# Interface mutations in a minibinder against a UrcA family protein

Target, a UrcA family protein from Pseudomonadota: MKAWITALGLLLTQAGTAMAQTIAVPSDPRARYELVGKVRRDDGLVEITTRRQGPSGTSFARREADCRRRLLRYLGEGDTLEEARCPAPNPGRMSPLVDGSISGHIVRFACR

Starting minibinder, 64 residues: SERRRYRRIIRAILNFGPVESVEELAQSGVNLSRVDDPEIREEFIDALTAVGVPPSEIARLLAA

Modelled complex:
């Protein structure tokens, strides 16, 4: 039992490390941001999905970024990953990143 | 509760850009100058700052 539990604990620890990359977002220091999805599209844009865990709860946001021109727009958000994926984005133009904003830190991280 | 309602609005702000965040605050009917709970008021200010709302706009919202 004890030797088995120790081996299982090590395996679970290694398996758990594959899920998330922490994003440093100094402008929101009471929250933890994790990159949970990144897809480079055929048009060269990057879709970025993040999970935020903070005092107000957990949420997910999807962003579309142009790394070269430093532009972004929001694609969806929700309390679960499924909710963030489901809504079609409102038609809108991409806007310049705002230095020091949450989106600025997230896009800078994802574009590296 | 009112505290829960405020926190839901703050989460929405945190997932939007600066223009959408100010619009969400306006549509919710929240007047920041009249939020009595200092912790909640600070959370609104921090959220608006974090999403990129300019300090002059935040000051205007607080003075309303």

The site spans target strands bearing R52, S59, A61, Y74 and E77, loops bearing R30, S56 and D79, and the start of a helix at I102. The binder meets it with helix 1, the segment that follows, and helix 3. Every structure and effect described here is predicted, and none rests on a binding measurement.

Each design is made from the running best and compared with it. Target residues are marked as such below; all others belong to the binder.

## Helix 3 and the turn out of helix 1

A50V lowers predicted affinity. In helix 3, A50 rests against target I102, and their backbones share a hydrogen bond. With valine the binder cannot be placed reliably, which suggests that this close approach leaves no room for a branched side chain.

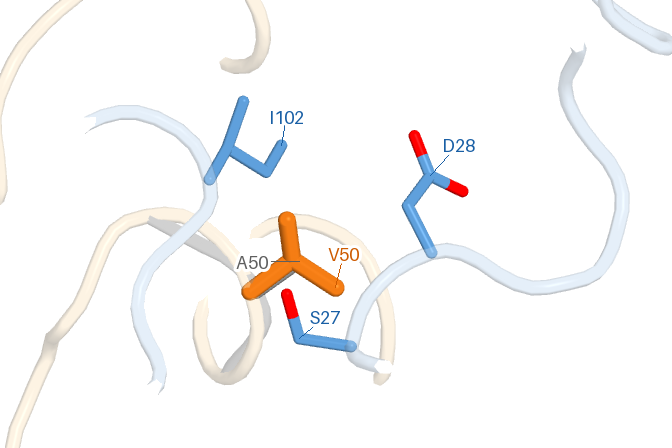
A50V overlaid on the earlier pose near target S27, D28 and I102, with the old side chain gray, the new one orange and target residues blue. Each close-up shows one of several predicted models, with close polar atoms joined by dashes; a bond that most other predictions lack is treated as absent in the text.

With N15E, predicted affinity falls. N15, at the end of helix 1, lies against target A61 and E77, whereas the mutant has no dependable pose. Repulsion between the new carboxylate and target E77 may contribute.

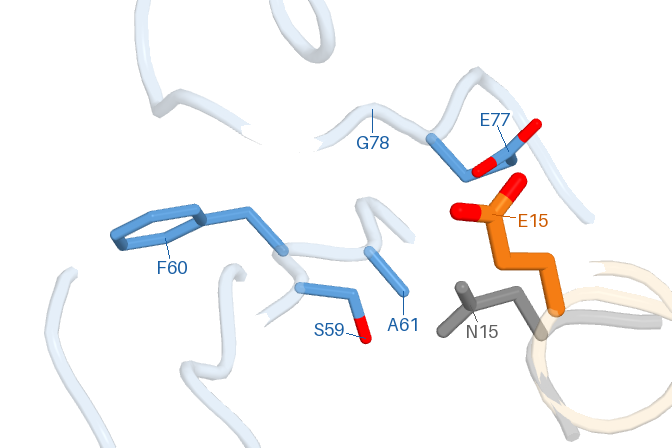
N15E overlaid on the earlier pose near target S59, A61 and E77.

G17D raises predicted affinity and becomes the running best. The loop glycine only grazes target Y74, while aspartate hydrogen-bonds to it through both backbone and side chain. A50 also gains contact with target D28. These gains apparently outweigh the loss of backbone hydrogen bonds from F16 to target Y74 and from A50 to target I102.

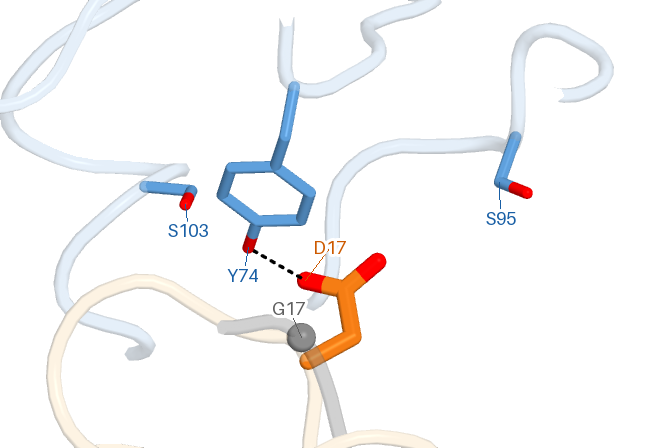
G17D with target Y74, S95 and S103.

Predicted affinity falls with E43G. Although E43 only brushes target P55 and S56, its replacement leaves the binding mode uncertain. Such light contacts explain little; glycine may instead destabilize helix 3.

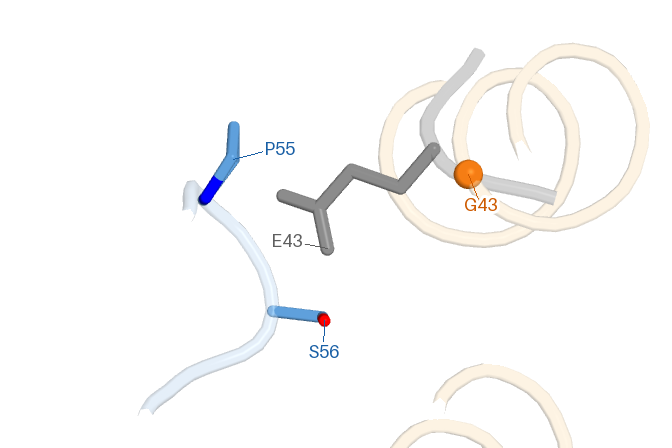
E43G beside target P55 and S56.

## Helix 1 and the adjoining loop

L14H brings a large rise in predicted affinity and is carried forward. Leucine simply lies against target R52, while histidine keeps that packing and adds a hydrogen bond. A ring able to accept a hydrogen bond plausibly suits arginine better than a purely aliphatic group does. Elsewhere, N15 gains a hydrogen bond to target S59, R8 meets target G78, and F16 meets target E77.

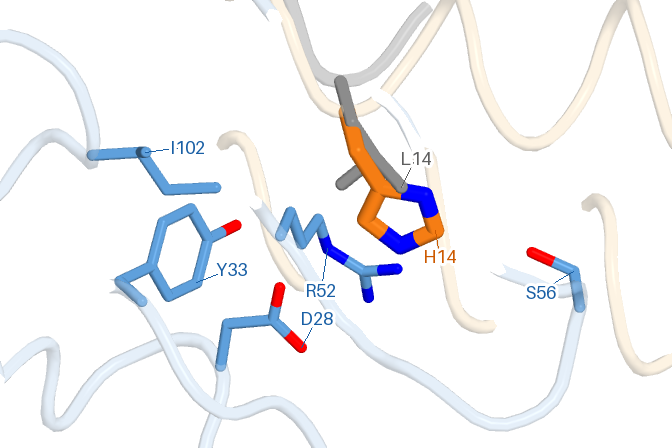
L14H among target D28, Y33, R52, S56 and I102.

Predicted affinity rises with R7Y, which is kept. The arginine scarcely reaches target S56 in the running best, whereas tyrosine settles against it, perhaps because the ring offers this loop a broader, more rigid surface. A salt bridge also appears between E43 and target R30.

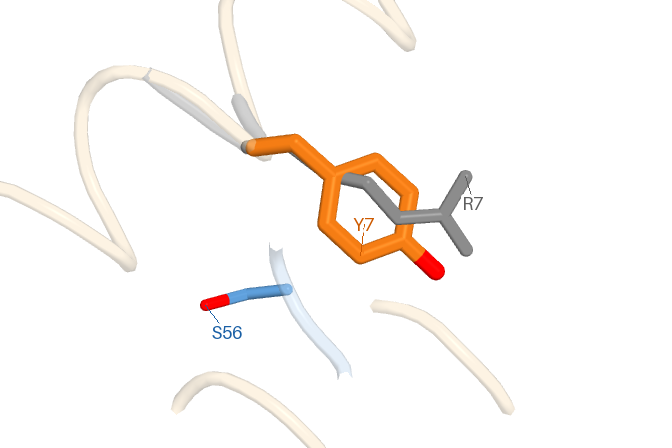
R7Y beside target S56.

I13V/D17G raises predicted affinity, and both mutations enter the running best. Neither residue at position 13 contacts the target steadily. The restored glycine keeps the backbone hydrogen bond to target Y74 but gives up the aspartate's packing there and its side-chain bonds, which by now reach target Y74, S101 and S103.

Meanwhile, H14 gains contact with target I102, P18 meets target V98, and A50 recovers its backbone bond to target I102. E20 no longer sits close to the like charge of target E77, though backbone bonds from N15 to target R63 and from A50 to target S27 disappear. The interface may be seating better overall, but neither mutation can be credited alone.

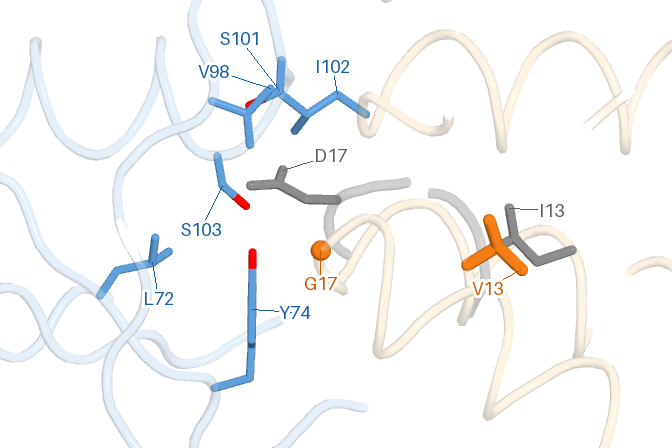
I13V/D17G with target Y74, V98, S101, I102 and S103.

## Contacts around target I102 and Y74

V51H causes a steep fall in predicted affinity. Both side chains only skim target S101 and I102, so direct contacts do not explain it. However, H14 loses its contact with target I102 and P18 its contact with target V98, suggesting that a larger, more polar residue in helix 3 disturbs the neighboring interface.

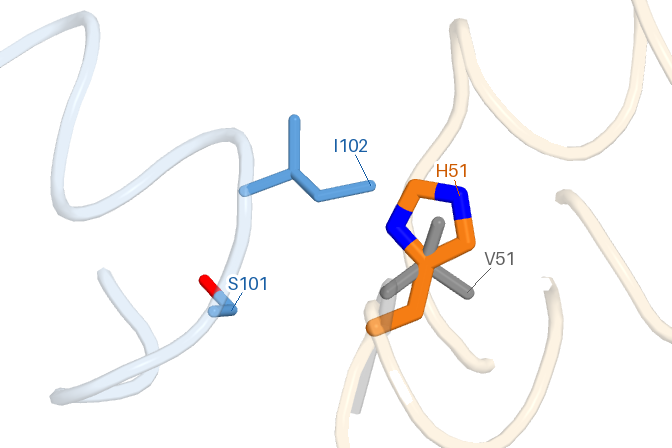
V51H near target S101 and I102.

A50G leaves predicted affinity about the same and is not adopted. Glycine loses the packing against target I102 but preserves the backbone hydrogen bond. Taken with A50V, this suggests that a close backbone approach matters more than the methyl contact.

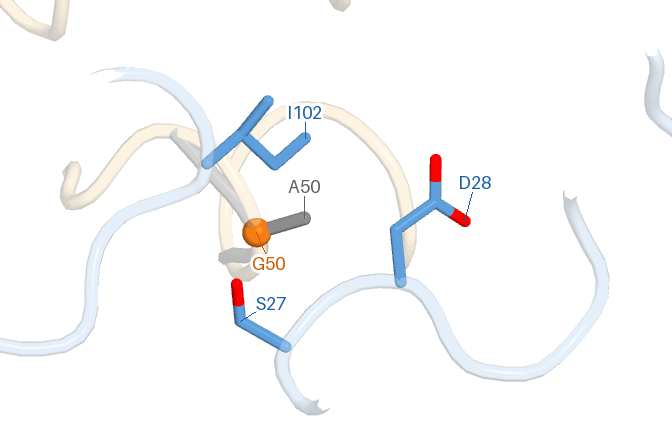
A50G with target S27, D28 and I102.

Predicted affinity drops sharply with E20L. In helix 2, E20 leans on target Y74; with leucine, no reliable complex emerges. Leucine could in principle pack there too, so the contact alone does not explain the loss. An acidic residue may help stabilize the start of this helix.

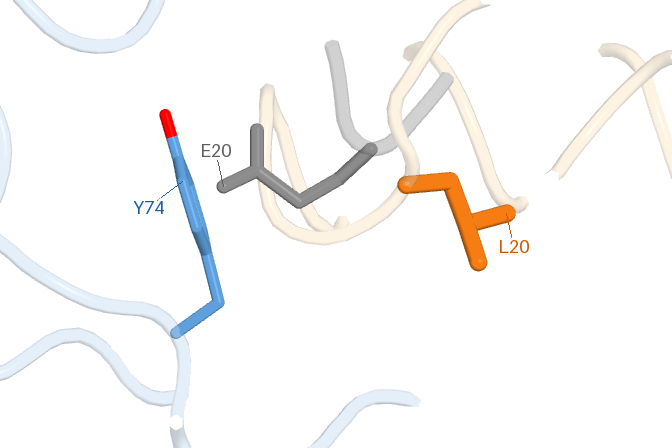
E20L overlaid on the earlier pose beside target Y74.

For N15L/A50S, the fall in predicted affinity is large. In the running best, N15 hydrogen-bonds to target S59 and E77 and A50 sits against target I102, but the double mutant has no well-defined placement. A leucine side chain cannot make those bonds, and serine brings a hydroxyl to a nonpolar contact, so either could be responsible.

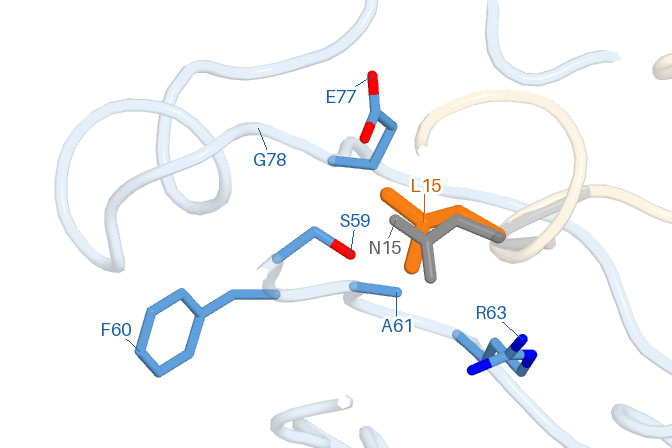
N15L overlaid on the earlier pose near target S59, A61, R63 and E77.

F16L makes little difference to predicted affinity, and the running best retains phenylalanine. The ring lies against target Y74 and E77, whereas leucine only grazes target Y74 and S103, and P18 parts from target V98. The aromatic packing from this loop position therefore seems dispensable.

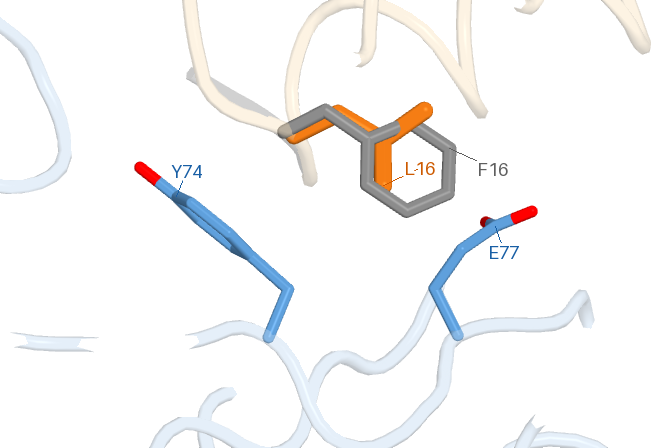
F16L beside target Y74 and E77.

E20K/D46V lowers predicted affinity greatly. E20 had rested on target Y74, and D46 in helix 3 had formed a salt bridge with target R30; neither replacement holds a steady contact. The binder shifts, and I10 leaves target S56. The result fits a preference for acidic residues at these positions without separating their contributions.

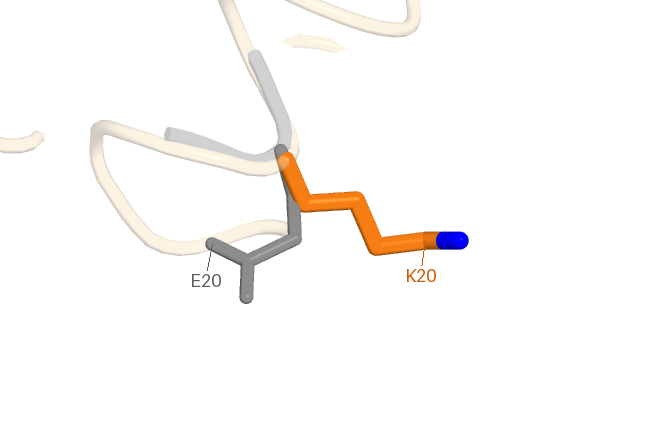
E20K with the old binder overlaid on the new pose and no target residue near enough to draw.

## Contacts around target S56, E77 and D79

With I10M, predicted affinity falls steeply. I10 in helix 1 presses against target S56, and the methionine variant cannot be positioned with confidence. The compact, branched isoleucine may fit here in a way that a longer, flexible chain does not.

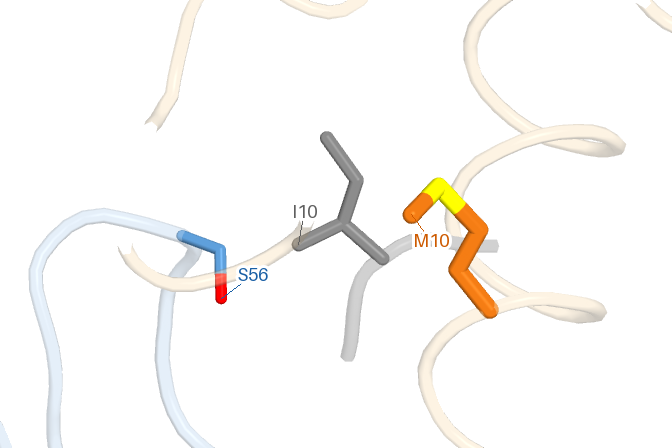
I10M beside target S56.

Predicted affinity holds roughly level with Y7R/F16L, which is not carried forward. Arginine now contacts target S56 as tyrosine did, while leucine again trades packing on target Y74 and E77 for glancing contacts. P18 loses target V98, and E43 loses its salt bridge to target R30. Since F16L alone is also neutral, the earlier advantage of tyrosine may depend on the surrounding sequence.

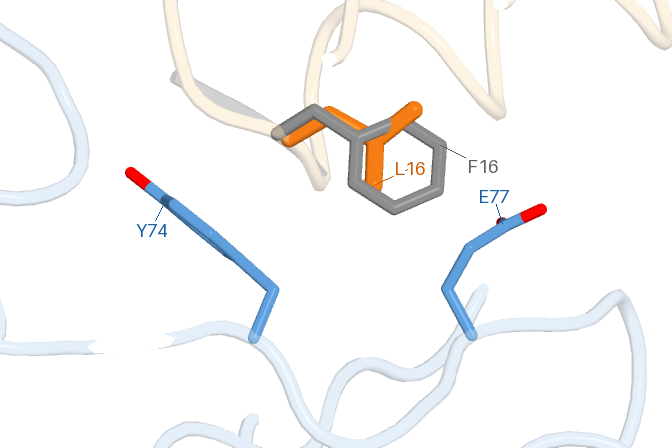
F16L, from the Y7R/F16L design, with target Y74 and E77.

R8I/F16R produces a large fall in predicted affinity. R8 forms salt bridges with target E77 and D79, whereas isoleucine merely lies against target E77. Arginine at position 16 leaves target Y74 and E77 and only brushes target N90, R93 and S95. The binder moves, separating H14 from target I102 and N15 from target E77. Lost charge pairing and the new charge in the loop are both plausible causes.

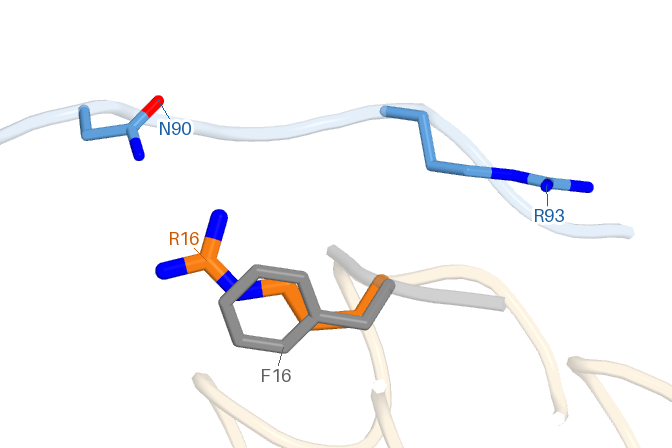
F16R near target N90 and R93, with the old binder overlaid on the new pose.

R11E sharply lowers predicted affinity. R11 stretches along target S56, G57 and S59, hydrogen-bonds to the backbone of target S56 and pairs with target D79. The glutamate variant yields no trustworthy pose, probably because it removes the hydrogen-bond donor and sets a negative charge beside an acidic patch.

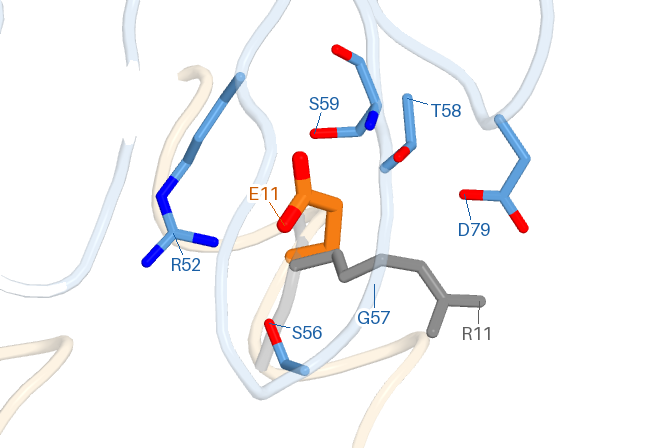
R11E overlaid on the earlier pose near target S56, G57, S59 and D79.

With A12R, predicted affinity is essentially unchanged, so alanine stays. A12 hardly reaches target E77, while arginine lies against it and forms a salt bridge. The extra pairing may add little because R8 and N15 already engage that carboxylate.

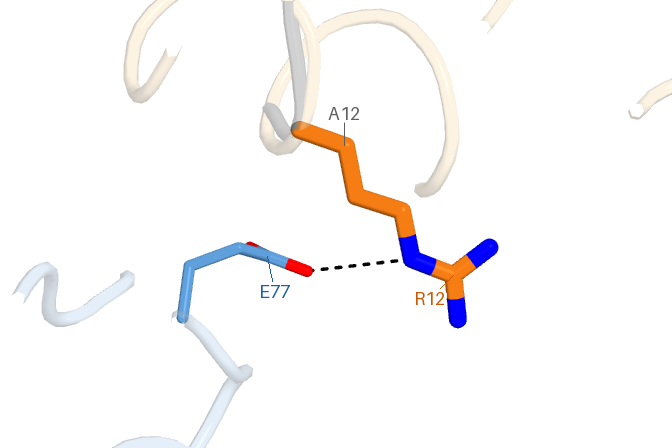
A12R beside target E77.

N15T lowers predicted affinity. Threonine preserves the packing on target A61 and E77 and gains backbone hydrogen bonds to target R63 and S103, but loses the bonds to target S59 and E77. The reach and hydrogen-bonding pattern of the asparagine amide appear to matter, consistent with the glutamate and leucine designs.

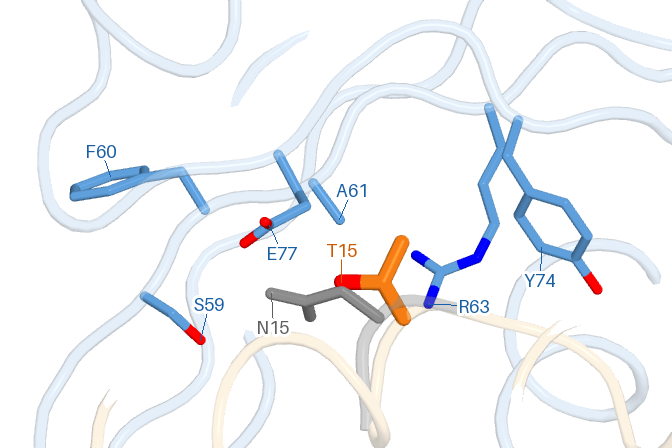
N15T among target S59, A61, R63, Y74 and E77.

## The interface as a whole

The best design overall carries R7Y/I13V/L14H, with position 17 back at glycine. Its predicted affinity is far above that of the start, and its interface is modelled with confidence.

Final sequence: SERRRYYRIIRAVHNFGPVESVEELAQSGVNLSRVDDPEIREEFIDALTAVGVPPSEIARLLAA

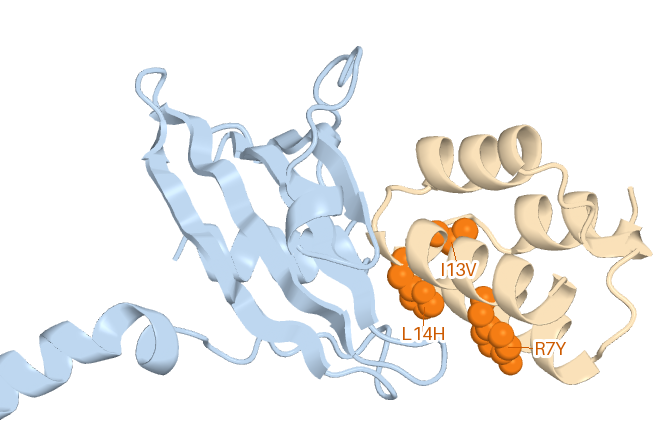
The final complex, with the target pale blue, the binder pale orange and side chains that differ from the start as orange spheres.

The predictions favor a binder whose helix 1 matches the target's polar surface: histidine at position 14 to pack and hydrogen-bond with target R52, asparagine at 15 to link target S59 and E77, and arginines at 8 and 11 for the acidic patch at target E77 and D79. Beside target S56, they favor isoleucine at 10 and, less consistently, tyrosine at 7. Around target Y74, they favor glutamate at 20 and a backbone hydrogen bond from 17, where glycine serves well alongside V13; position 16 accepts phenylalanine or leucine. In helix 3, they favor acidic residues at 43 and 46 for target R30, alanine or glycine at 50 so that the backbone can reach target I102, and valine over histidine at 51. Support for R8, V13 and D46 comes only from paired mutations.

The changes to avoid, by the same predictions, are negative charge facing the target's acidic patch, added bulk at 50 or 51, a longer chain at 10, and loss of the amide at 15 or the glutamates at 20 and 43. An added contact, such as a salt bridge from position 12, does not by itself ensure higher predicted affinity.